# Two helices against a strand and a loop: redesigning a minibinder for RsmD

The target is RsmD, the 16S rRNA (guanine(966)-N(2))-methyltransferase, from an Acidobacteriota bacterium.

Target sequence: MQVTDGKHKGKYLKTTSSPKARQTARRIREVMFKILFRRIRAKRFLDLCAGCGTVGIEAISRGAIISTFVERSSKMCSFIRQNLKTCGIKEGHGEVVEMEVAPFLKKMAKRRRFWDVVYFDPPVNTNYDDILKYLSRGVTVNPGGVLVIEHHSDTFFPEKIGILKRFRVVVQGETTISFYERK

Starting binder: NRRRRRRRRLVARIDKKLQRLQKLVRRFKRISKDKKKVKKVMKVLRKLIKLYFAISNKDKDGDDSDDDSKRLKILLKLIRIFMKFLRKLLKRQ

The two are predicted to dock like this:
Amino acid sequence: MQVTDGKHKGKYLKTTSSPKARQTARRIREVMFKILFRRIRAKRFLDLCAGCGTVGIEAISRGAIISTFVERSSKMCSFIRQNLKTCGIKEGHGEVVEMEVAPFLKKMAKRRRFWDVVYFDPPVNTNYDDILKYLSRGVTVNPGGVLVIEHHSDTFFPEKIGILKRFRVVVQGETTISFYERK
Amino acid sequence: NRRRRRRRRLVARIDKKLQRLQKLVRRFKRISKDKKKVKKVMKVLRKLIKLYFAISNKDKDGDDSDDDSKRLKILLKLIRIFMKFLRKLLKRQ
């Protein structure tokens, strides 16, 4: 899977996705980062279900100062680290956290650590309520920051999730990307 | 602007109805043994969500608010009809 824009454009990243899944994921990344264009430069990015880290690395390529990758699988964390190395991204700019999302959010609620853009693309059978109870209170999302949820179009998230308000939605076939802002 | 306030109220009502409808669909999916009917119900839910976003996103520019309000009223009726149908299905379980 190839980085599509920015200082790492053209780098090939290791992934476990099928060719069809890669093409769809590439289209979604391009649309998402076009919408996020003015919100990513010199900002902090959080990839909550990072997988191979393609979205968080794209954020760095497009000007994020740091991406934090949350991933529960040690094998997938290894792929994230390999992909960071392929791009020459130094340890201080690509932080890998081997942890499940809900425990991570609980920890961040206590530590009061925040990011400017939080990206959430969970597995299909995720219990969204376990995650949203933290995000709805602004856990991990700075004031003025953005939460991006990538989800199946069969799933509906409301216009308001606690202190977060949806300002944009993009429907791409069976995938929907919902954009929320914390005031 | 009176038109924009009316439209926003319709959007808020549909947003809440879709949340409630989604909960009913999830309950039906959990308890139903009829996989074909579950698939049809999920397809209807997806279509209603897509219609909602198509109508509400288009009207952010504000040019066709009267036509969009008519479409939102129709959508709200469709959601209510489907919720009533789904509640009957759940009651027979």
């Amino acid at each position: 899977m190839q980085v599509t824009d920015g200082k790492h454009k053209g780098k090939y990243l290791k992934t476990t996705s099928s060719p069809k899944a890669r093409q769809t994921a590439r289209r979604i990344r391009e649309v998402m980062f076009k919408i996020l264009f003015r919100r990513i430069r010199a900002k902090r990015f959080l990839d909550l279900c990072a997988g191979c880290g393609t979205v968080g690395i794209e954020a760095i390529s497009r000007g994020a100062i740091i991406s934090t990758f949350v991933e529960r699988s040690s094998k997938m964390c290894s792929f994230i680290r390999q992909n960071l190395k392929t791009c020459g991204i130094k340890e201080g700019h690509g932080e890998v956290v081997e942890m499940e999302v809900a425990p991570f959010l609980k920890k961040m609620a206590k530590r009061r650590r925040f990011w400017d853009v939080v990206y959430f693309d969970p597995p299909v059978n995720t219990n969204y309520d376990d995650i949203l109870k933290y995000l709805s209170r602004g856990v991990t999302v700075n004031p003025g920051g953005v939460l991006v949820i990538e989800h199946h179009s069969d799933t509906f998230f409301p216009e308001k999730i606690g202190i977060l308000k949806r300002f944009r939605v993009v429907v791409q076939g069976e995938t929907t990307i919902s954009f929320y802002e914390r005031k | 602007n009176r038109r924009r306030r009316r439209r926003r109220r319709l959007v808020a009502r549909i947003d809440k109805k879709l949340q409630r409808l989604q909960k009913l669909v999830r309950r039906f999916k959990r308890i139903s043994k009829d996989k074909k009917k579950v698939k049809k119900v999920m397809k209807v839910l997806r279509k209603l969500i897509k219609l909602y976003f198509a109508i509400s996103n288009k009207d952010k520019d504000g040019d066709d608010s009267d036509d969009d309000s008519k479409r939102l009223k129709i959508l709200l009726k469709l959601i209510r009809i489907f919720m009533k149908f789904l509640r009957k299905l759940l009651k027979r379980q």

Everything that follows, structures and outcomes alike, was computed rather than measured: a structure prediction model scored the interface of each variant, and those scores are what "ahead" and "behind" refer to.

## Around the target's F156

The first step was I49→V, on the binder's helix 2. It came out behind in the prediction, so I49 stayed. In the starting design, I49 lay against the target's F156, and V49 still did. What disappeared was nearby: the binder's K50 lost its contact with the target's V171 and its side-chain hydrogen bond to the backbone of G173. Valine is slightly smaller than isoleucine, so it may have filled the space beside F156 less well.

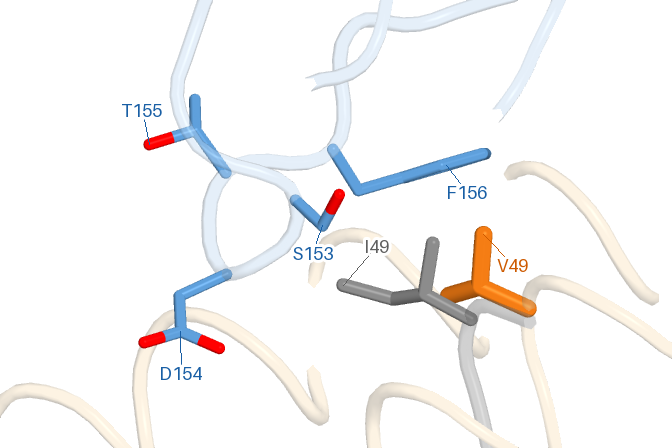
Close-up of I49→V, with the old side chain in gray, the new one in orange and the target's S153, D154, T155 and F156 in blue. Here and below, any dashes link polar atoms that lie close in one sampled model; the discussion ignores those that don't recur across predictions.

The second step moved to helix 1 of the binder, with L18→D. This was a large predicted loss, and the mutation was dropped. L18 had rested on F156, one greasy side chain against another. The model could not place D18 with any confidence, so its new contacts can't be read. A likely reason is that a charged aspartate is a poor partner for an aromatic ring.

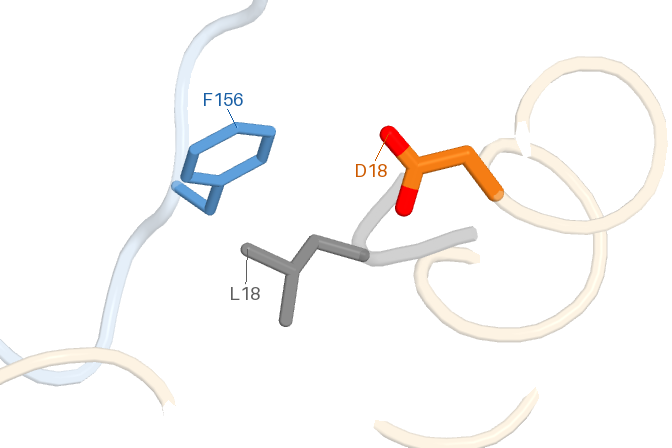
Close-up of L18→D, laid onto the earlier design's pose, with the target's F156.

Next came D15→N, also on helix 1, a swap that barely alters the size of the side chain. It was predicted to diminish binding sharply, and D15 was kept. D15 had been busy: it touched the target's F156, P158 and E159, hydrogen-bonded to the backbone of E159, and formed a salt bridge with R166. N15 kept only the F156 contact. Asparagine carries no charge, so it cannot form that salt bridge, which probably accounts for part of the loss.

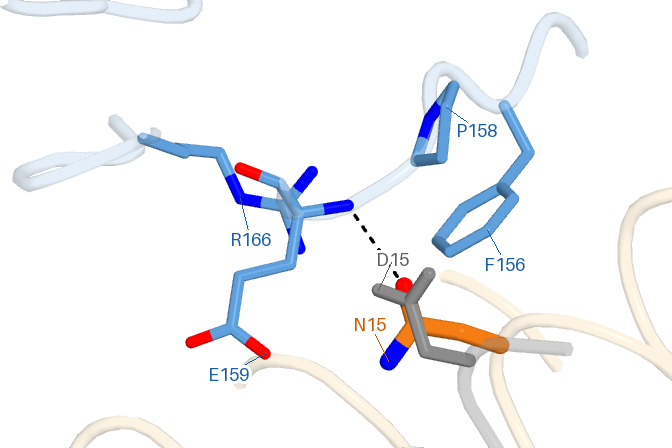
Close-up of D15→N, with the target's F156, P158, E159 and R166.

One turn further along helix 1, the mutation was Q19→M. The prediction hardly moved, and the best design so far kept its glutamine. Q19 had touched F156 and P158 on the target, and M19 touched the same two residues. The two side chains are similar in length, which may be why this spot accepted either.

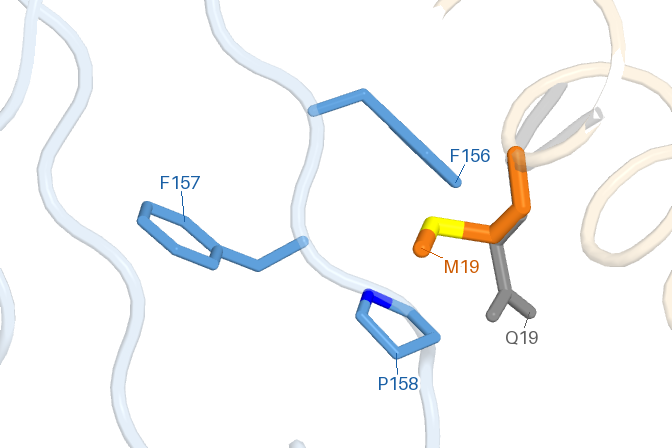
Close-up of Q19→M, with the target's F156, F157 and P158.

## The end of helix 2, and helix 1 again

The next step was S56→L, near the end of the binder's helix 2. It came out ahead in the prediction and was carried forward. S56 had made no lasting contact with the target, and L56 made only a marginal one, with R166. That is too little to explain the gain. Leucine does offer a larger nonpolar surface than serine, but how that helped is not visible here.

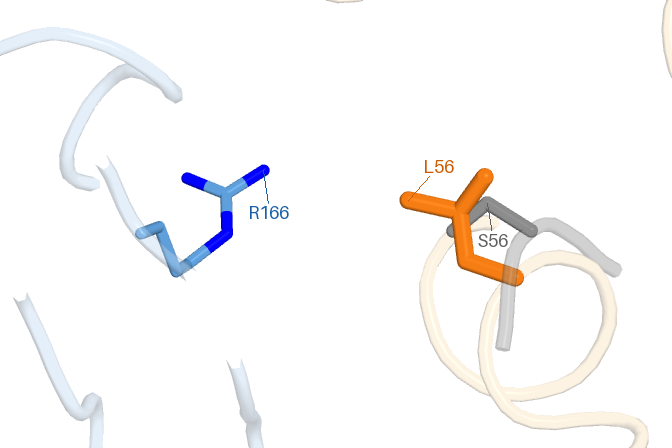
Close-up of S56→L, with the target's R166.

With L56 in place, position 15 was revisited with D15→L. The result was a large predicted loss, and the aspartate stayed. L15 could not be positioned confidently, while D15 had its salt bridge with R166, its hydrogen bond to the backbone of E159 and its contacts with F156, P158 and E159. Leucine is nonpolar and can supply neither the charge nor the hydrogen bond, a reasonable explanation for the drop.

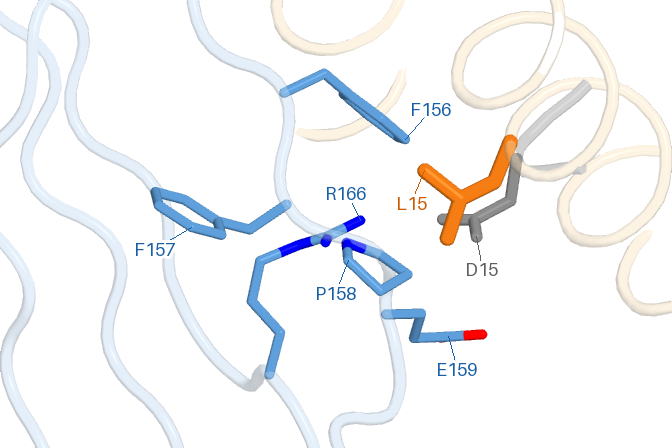
Close-up of D15→L, laid onto the earlier design's pose, with the target's F156, F157, P158, E159 and R166.

Then came a gentler change at position 18: L18→I. It still fell behind the best design so far, and was not kept. I18 went on touching F156, and the binder's Y52 even gained a hydrogen bond to the target's R166. On the other side of the ledger, R46 lost its contact with S153, and K50 lost its hydrogen bond to the backbone of G173. Isoleucine is as greasy as leucine but shaped differently, so shape may matter here as well as polarity.

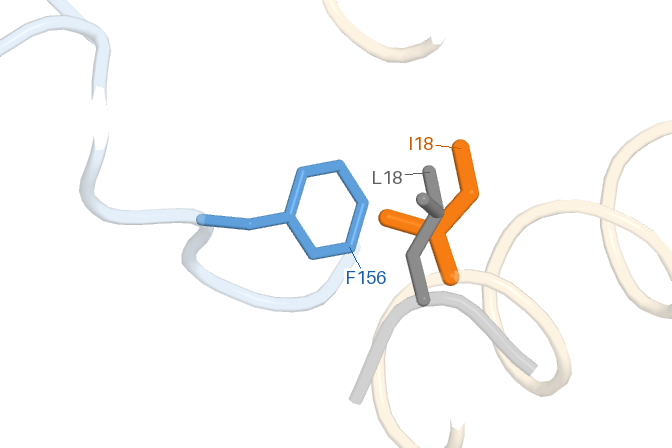
Close-up of L18→I, with the target's F156.

The same position was then given a positive charge, L18→K. Binding was predicted to drop by a wide margin, and L18 remained. As with D18, the model gave no trustworthy placement for the new side chain. Aspartate and lysine carry opposite charges and both did badly, which suggests that the trouble was charge itself beside F156, not its sign.

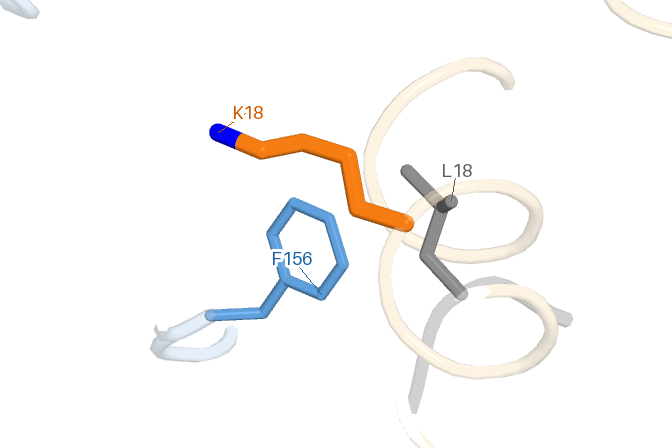
Close-up of L18→K, with the target's F156.

## The face shared by both helices

Back on helix 2, the mutation was I49→M. It was a predicted loss, so isoleucine held its place. M49 touched D154 as well as F156, one more target residue than I49 had reached. Yet R46 lost its contact with D154, K50 its hydrogen bond to the backbone of G173, and F53 its contact with R166. Methionine is longer and more flexible than isoleucine, and it may have disturbed these neighbors.

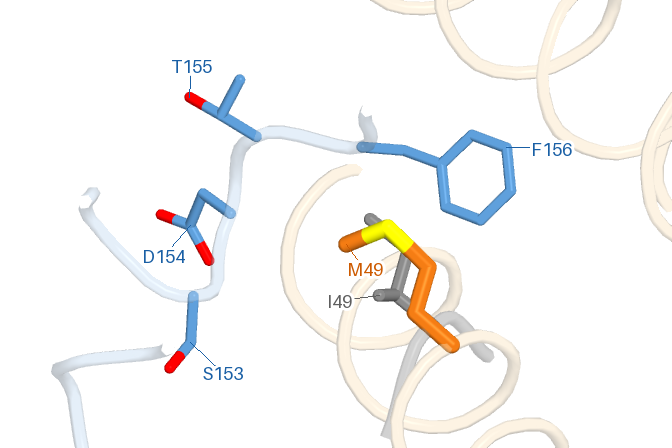
Close-up of I49→M, with the target's S153, D154, T155 and F156.

Across on helix 1, the next step was Q22→M. It landed far behind in the prediction, and Q22 was retained. The glutamine had touched F156 and hydrogen-bonded to its backbone. M22 touched F156 and T155 but, having a nonpolar side chain, gave up that hydrogen bond. K50 also lost its contact with V171 and its bond to the backbone of G173. Losing polar contacts at two positions is a plausible cause.

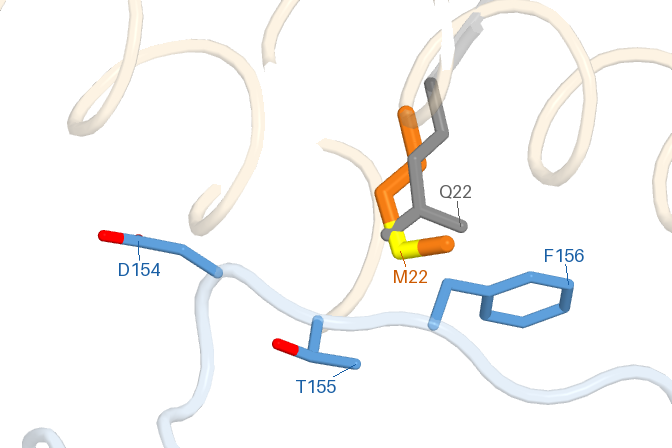
Close-up of Q22→M, with the target's D154, T155 and F156.

Position 15 came up once more, this time with D15→T. The predicted loss was again large, and D15 stayed. T15 had no reliable placement. Threonine is polar and can hydrogen-bond, but it has no charge to pair with R166. Asparagine, leucine and threonine all lacked that negative charge, and all fell far behind.

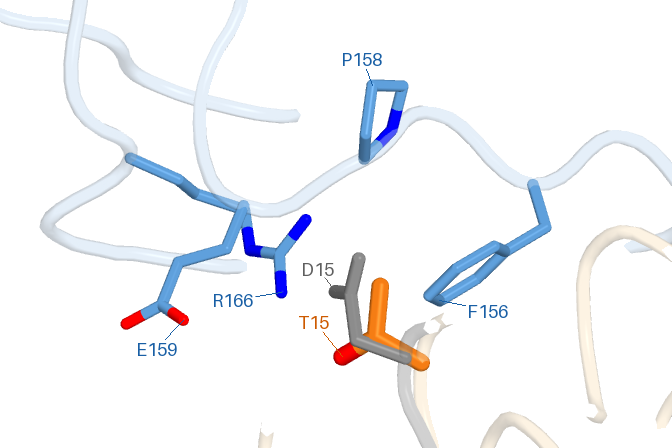
Close-up of D15→T, with the target's F156, P158, E159 and R166.

## Where F53 meets the strands

The next mutation was F53→L, on helix 2. It was predicted to weaken binding greatly, and was set aside. In the best design so far, F53 touched four target residues: F156, R166, V169 and V171. L53 kept V169 and picked up T176, but lost the other three. Around it, R46 lost S153, and K50 lost both V171 and the backbone of G173. Leucine is greasy but has no aromatic ring, and probably covered less of this surface.

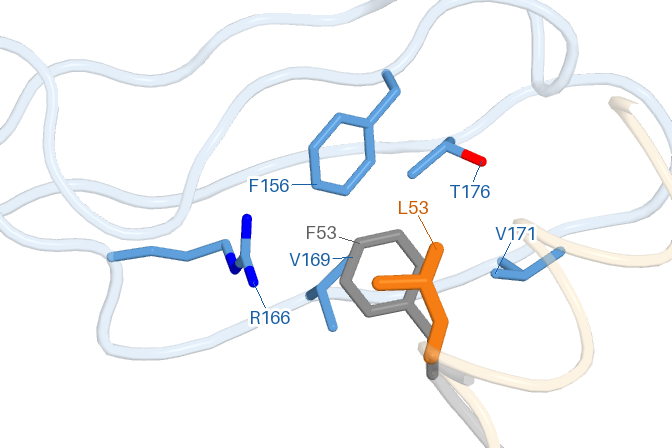
Close-up of F53→L, with the target's F156, R166, V169, V171 and T176.

A more drastic cut followed at the same place, F53→S. This too came out far behind, and F53 remained. S53 could not be placed with confidence. Serine is small and polar, so it likely could not replace the broad nonpolar contact of the phenylalanine.

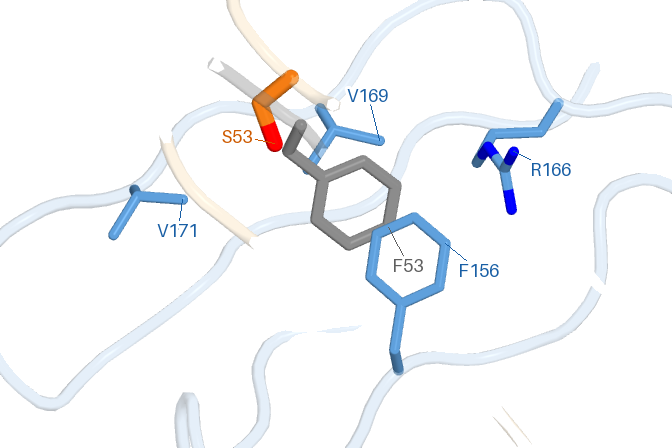
Close-up of F53→S, with the target's F156, R166, V169 and V171.

One turn back along helix 2, the step was I49→E. The prediction fell a long way, and I49 was kept. The model had no settled position for E49, where I49 had lain against F156. A negative charge is probably unwelcome beside that ring, and the target's D154, also negative, is close by.

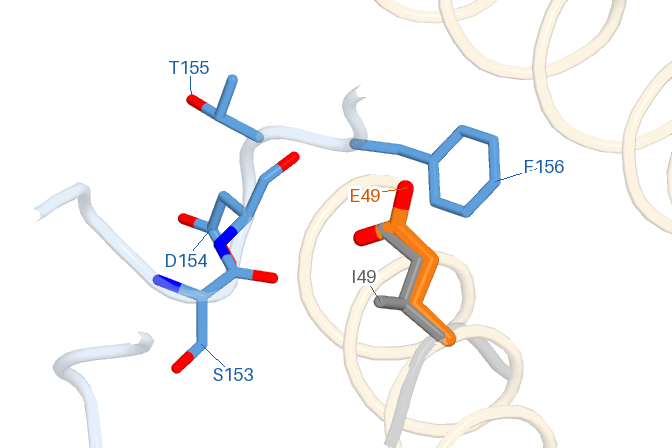
Close-up of I49→E, laid onto the earlier design's pose, with the target's S153, D154, T155 and F156.

## The D154 edge and its surroundings

Still on helix 2, the mutation was L45→K. It was predicted to boost binding, and joined L56 in the best design so far. L45 had only grazed the target's D154, while the side chain of K45 hydrogen-bonded to that residue's backbone. Lysine is long and positively charged, so it seems a better match than leucine for an edge with an acidic residue.

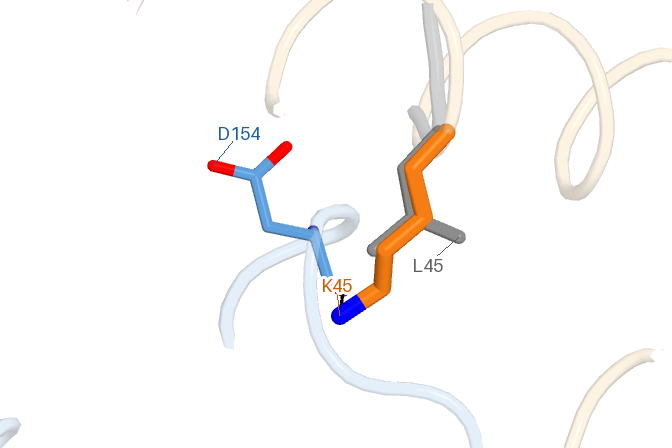
Close-up of L45→K, with the target's D154.

With K45 and L56 both present, Q22→M was tried a second time. Now it came out ahead and was carried forward, the reverse of its earlier result. The hydrogen bond to the backbone of F156 was lost again, and M22 touched only F156. But the whole binder shifted in its predicted pose. I49 gained D154 and T155, and K50 gained S153, while M42 lost D154, R46 lost S153, and K45 lost its new hydrogen bond. The benefit may come from the shifted pose as much as from methionine itself; the contacts do not settle it.

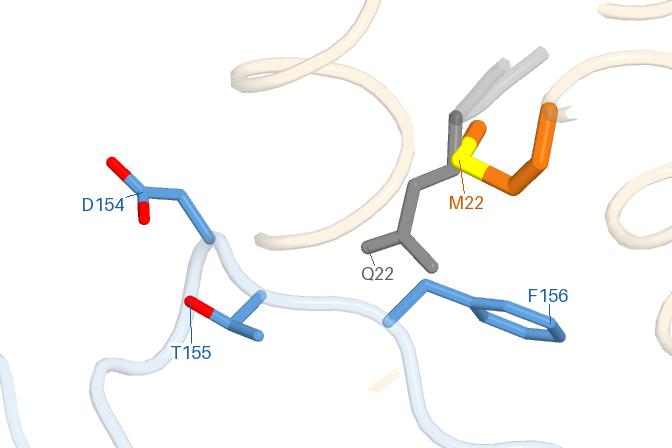
Close-up of the second Q22→M, with the target's D154, T155 and F156.

The next step was R7→L, near the start of helix 1. It ranked behind, and R7 was kept. Neither side chain made a lasting contact with the target. The one recorded change was at a distance, where L56 lost its contact with V169. Why a mutation at position 7 should do that is unclear.

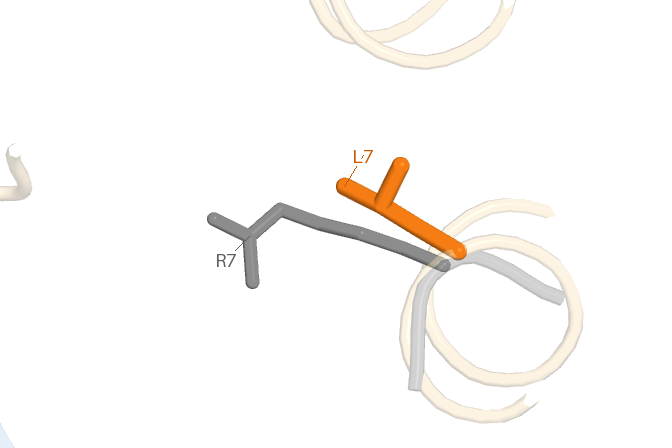
Close-up of R7→L, where no target residue is near enough to be drawn.

Then came F53→Y, which adds a hydroxyl group and keeps the ring. It finished level with the best design so far, which kept its phenylalanine. In the shifted pose, F53 touched H151, F156, V169 and T176. Y53 kept H151 and T176, added S153, and hydrogen-bonded to the backbones of T155 and F157. It lost F156 and V169, and I49 lost T155. The polar gains may simply have offset the nonpolar losses.

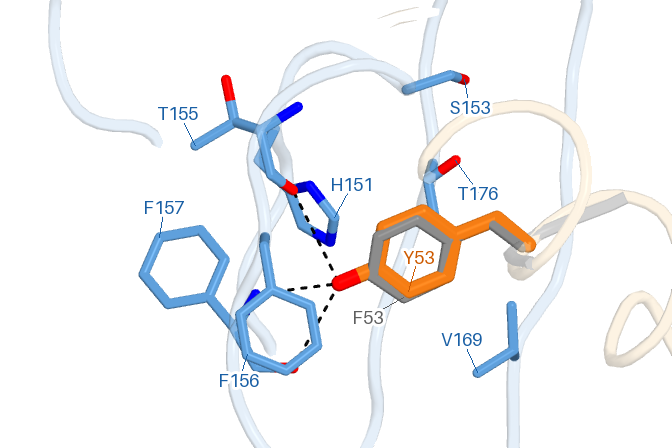
Close-up of F53→Y, with the target's H151, S153, T155, F156, F157, V169 and T176.

## The whole interface, and what this target wants

That was the last step. The overall best design carries three mutations, S56→L, L45→K and Q22→M, and is predicted to bind far better than the starting binder.

Final binder: NRRRRRRRRLVARIDKKLQRLMKLVRRFKRISKDKKKVKKVMKVKRKLIKLYFAILNKDKDGDDSDDDSKRLKILLKLIRIFMKFLRKLLKRQ

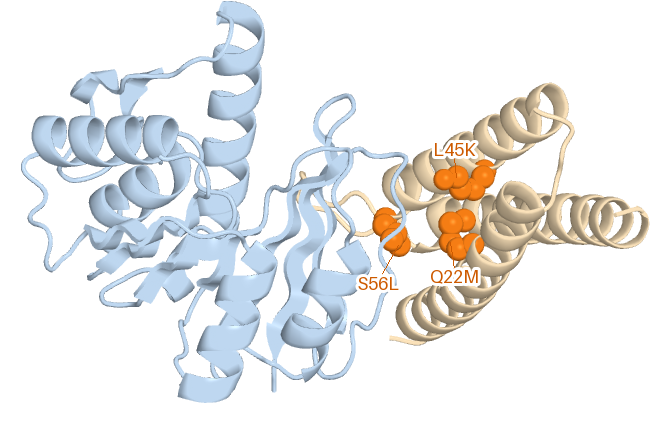
The whole final complex, with the target in pale blue, the binder in pale orange, and the side chains that differ from the start as orange spheres.

The predictions favor a binder that surrounds the target's F156 with nonpolar side chains and places charge only where it has a partner. Position 15 wants aspartate, which pairs with R166 and hydrogen-bonds to the backbone of E159; every uncharged replacement tried there cost a great deal. Position 18 wants leucine: isoleucine was a step down, and either charge was much worse. Position 49 wants isoleucine, with valine and methionine both behind and glutamate far behind.

Position 53 wants an aromatic ring. Phenylalanine and tyrosine ranked level, while leucine and serine lost heavily. Position 19 is more forgiving, accepting glutamine or methionine.

Other lessons are less firm. Leucine at 56 was favored, and in the final model it touches V169, though its contacts did not explain the gain when it arrived. Lysine at 45 was also favored, but its hydrogen bond did not survive the later shift in pose. Methionine at 22 depended on its setting: it was poor before K45 was present and helpful after, so it is best tested in the design where it will be used. R7 is worth leaving alone, even without a clear reason.

Above all, the predictions advise against putting charge beside F156, removing it opposite R166, or trimming the ring at position 53.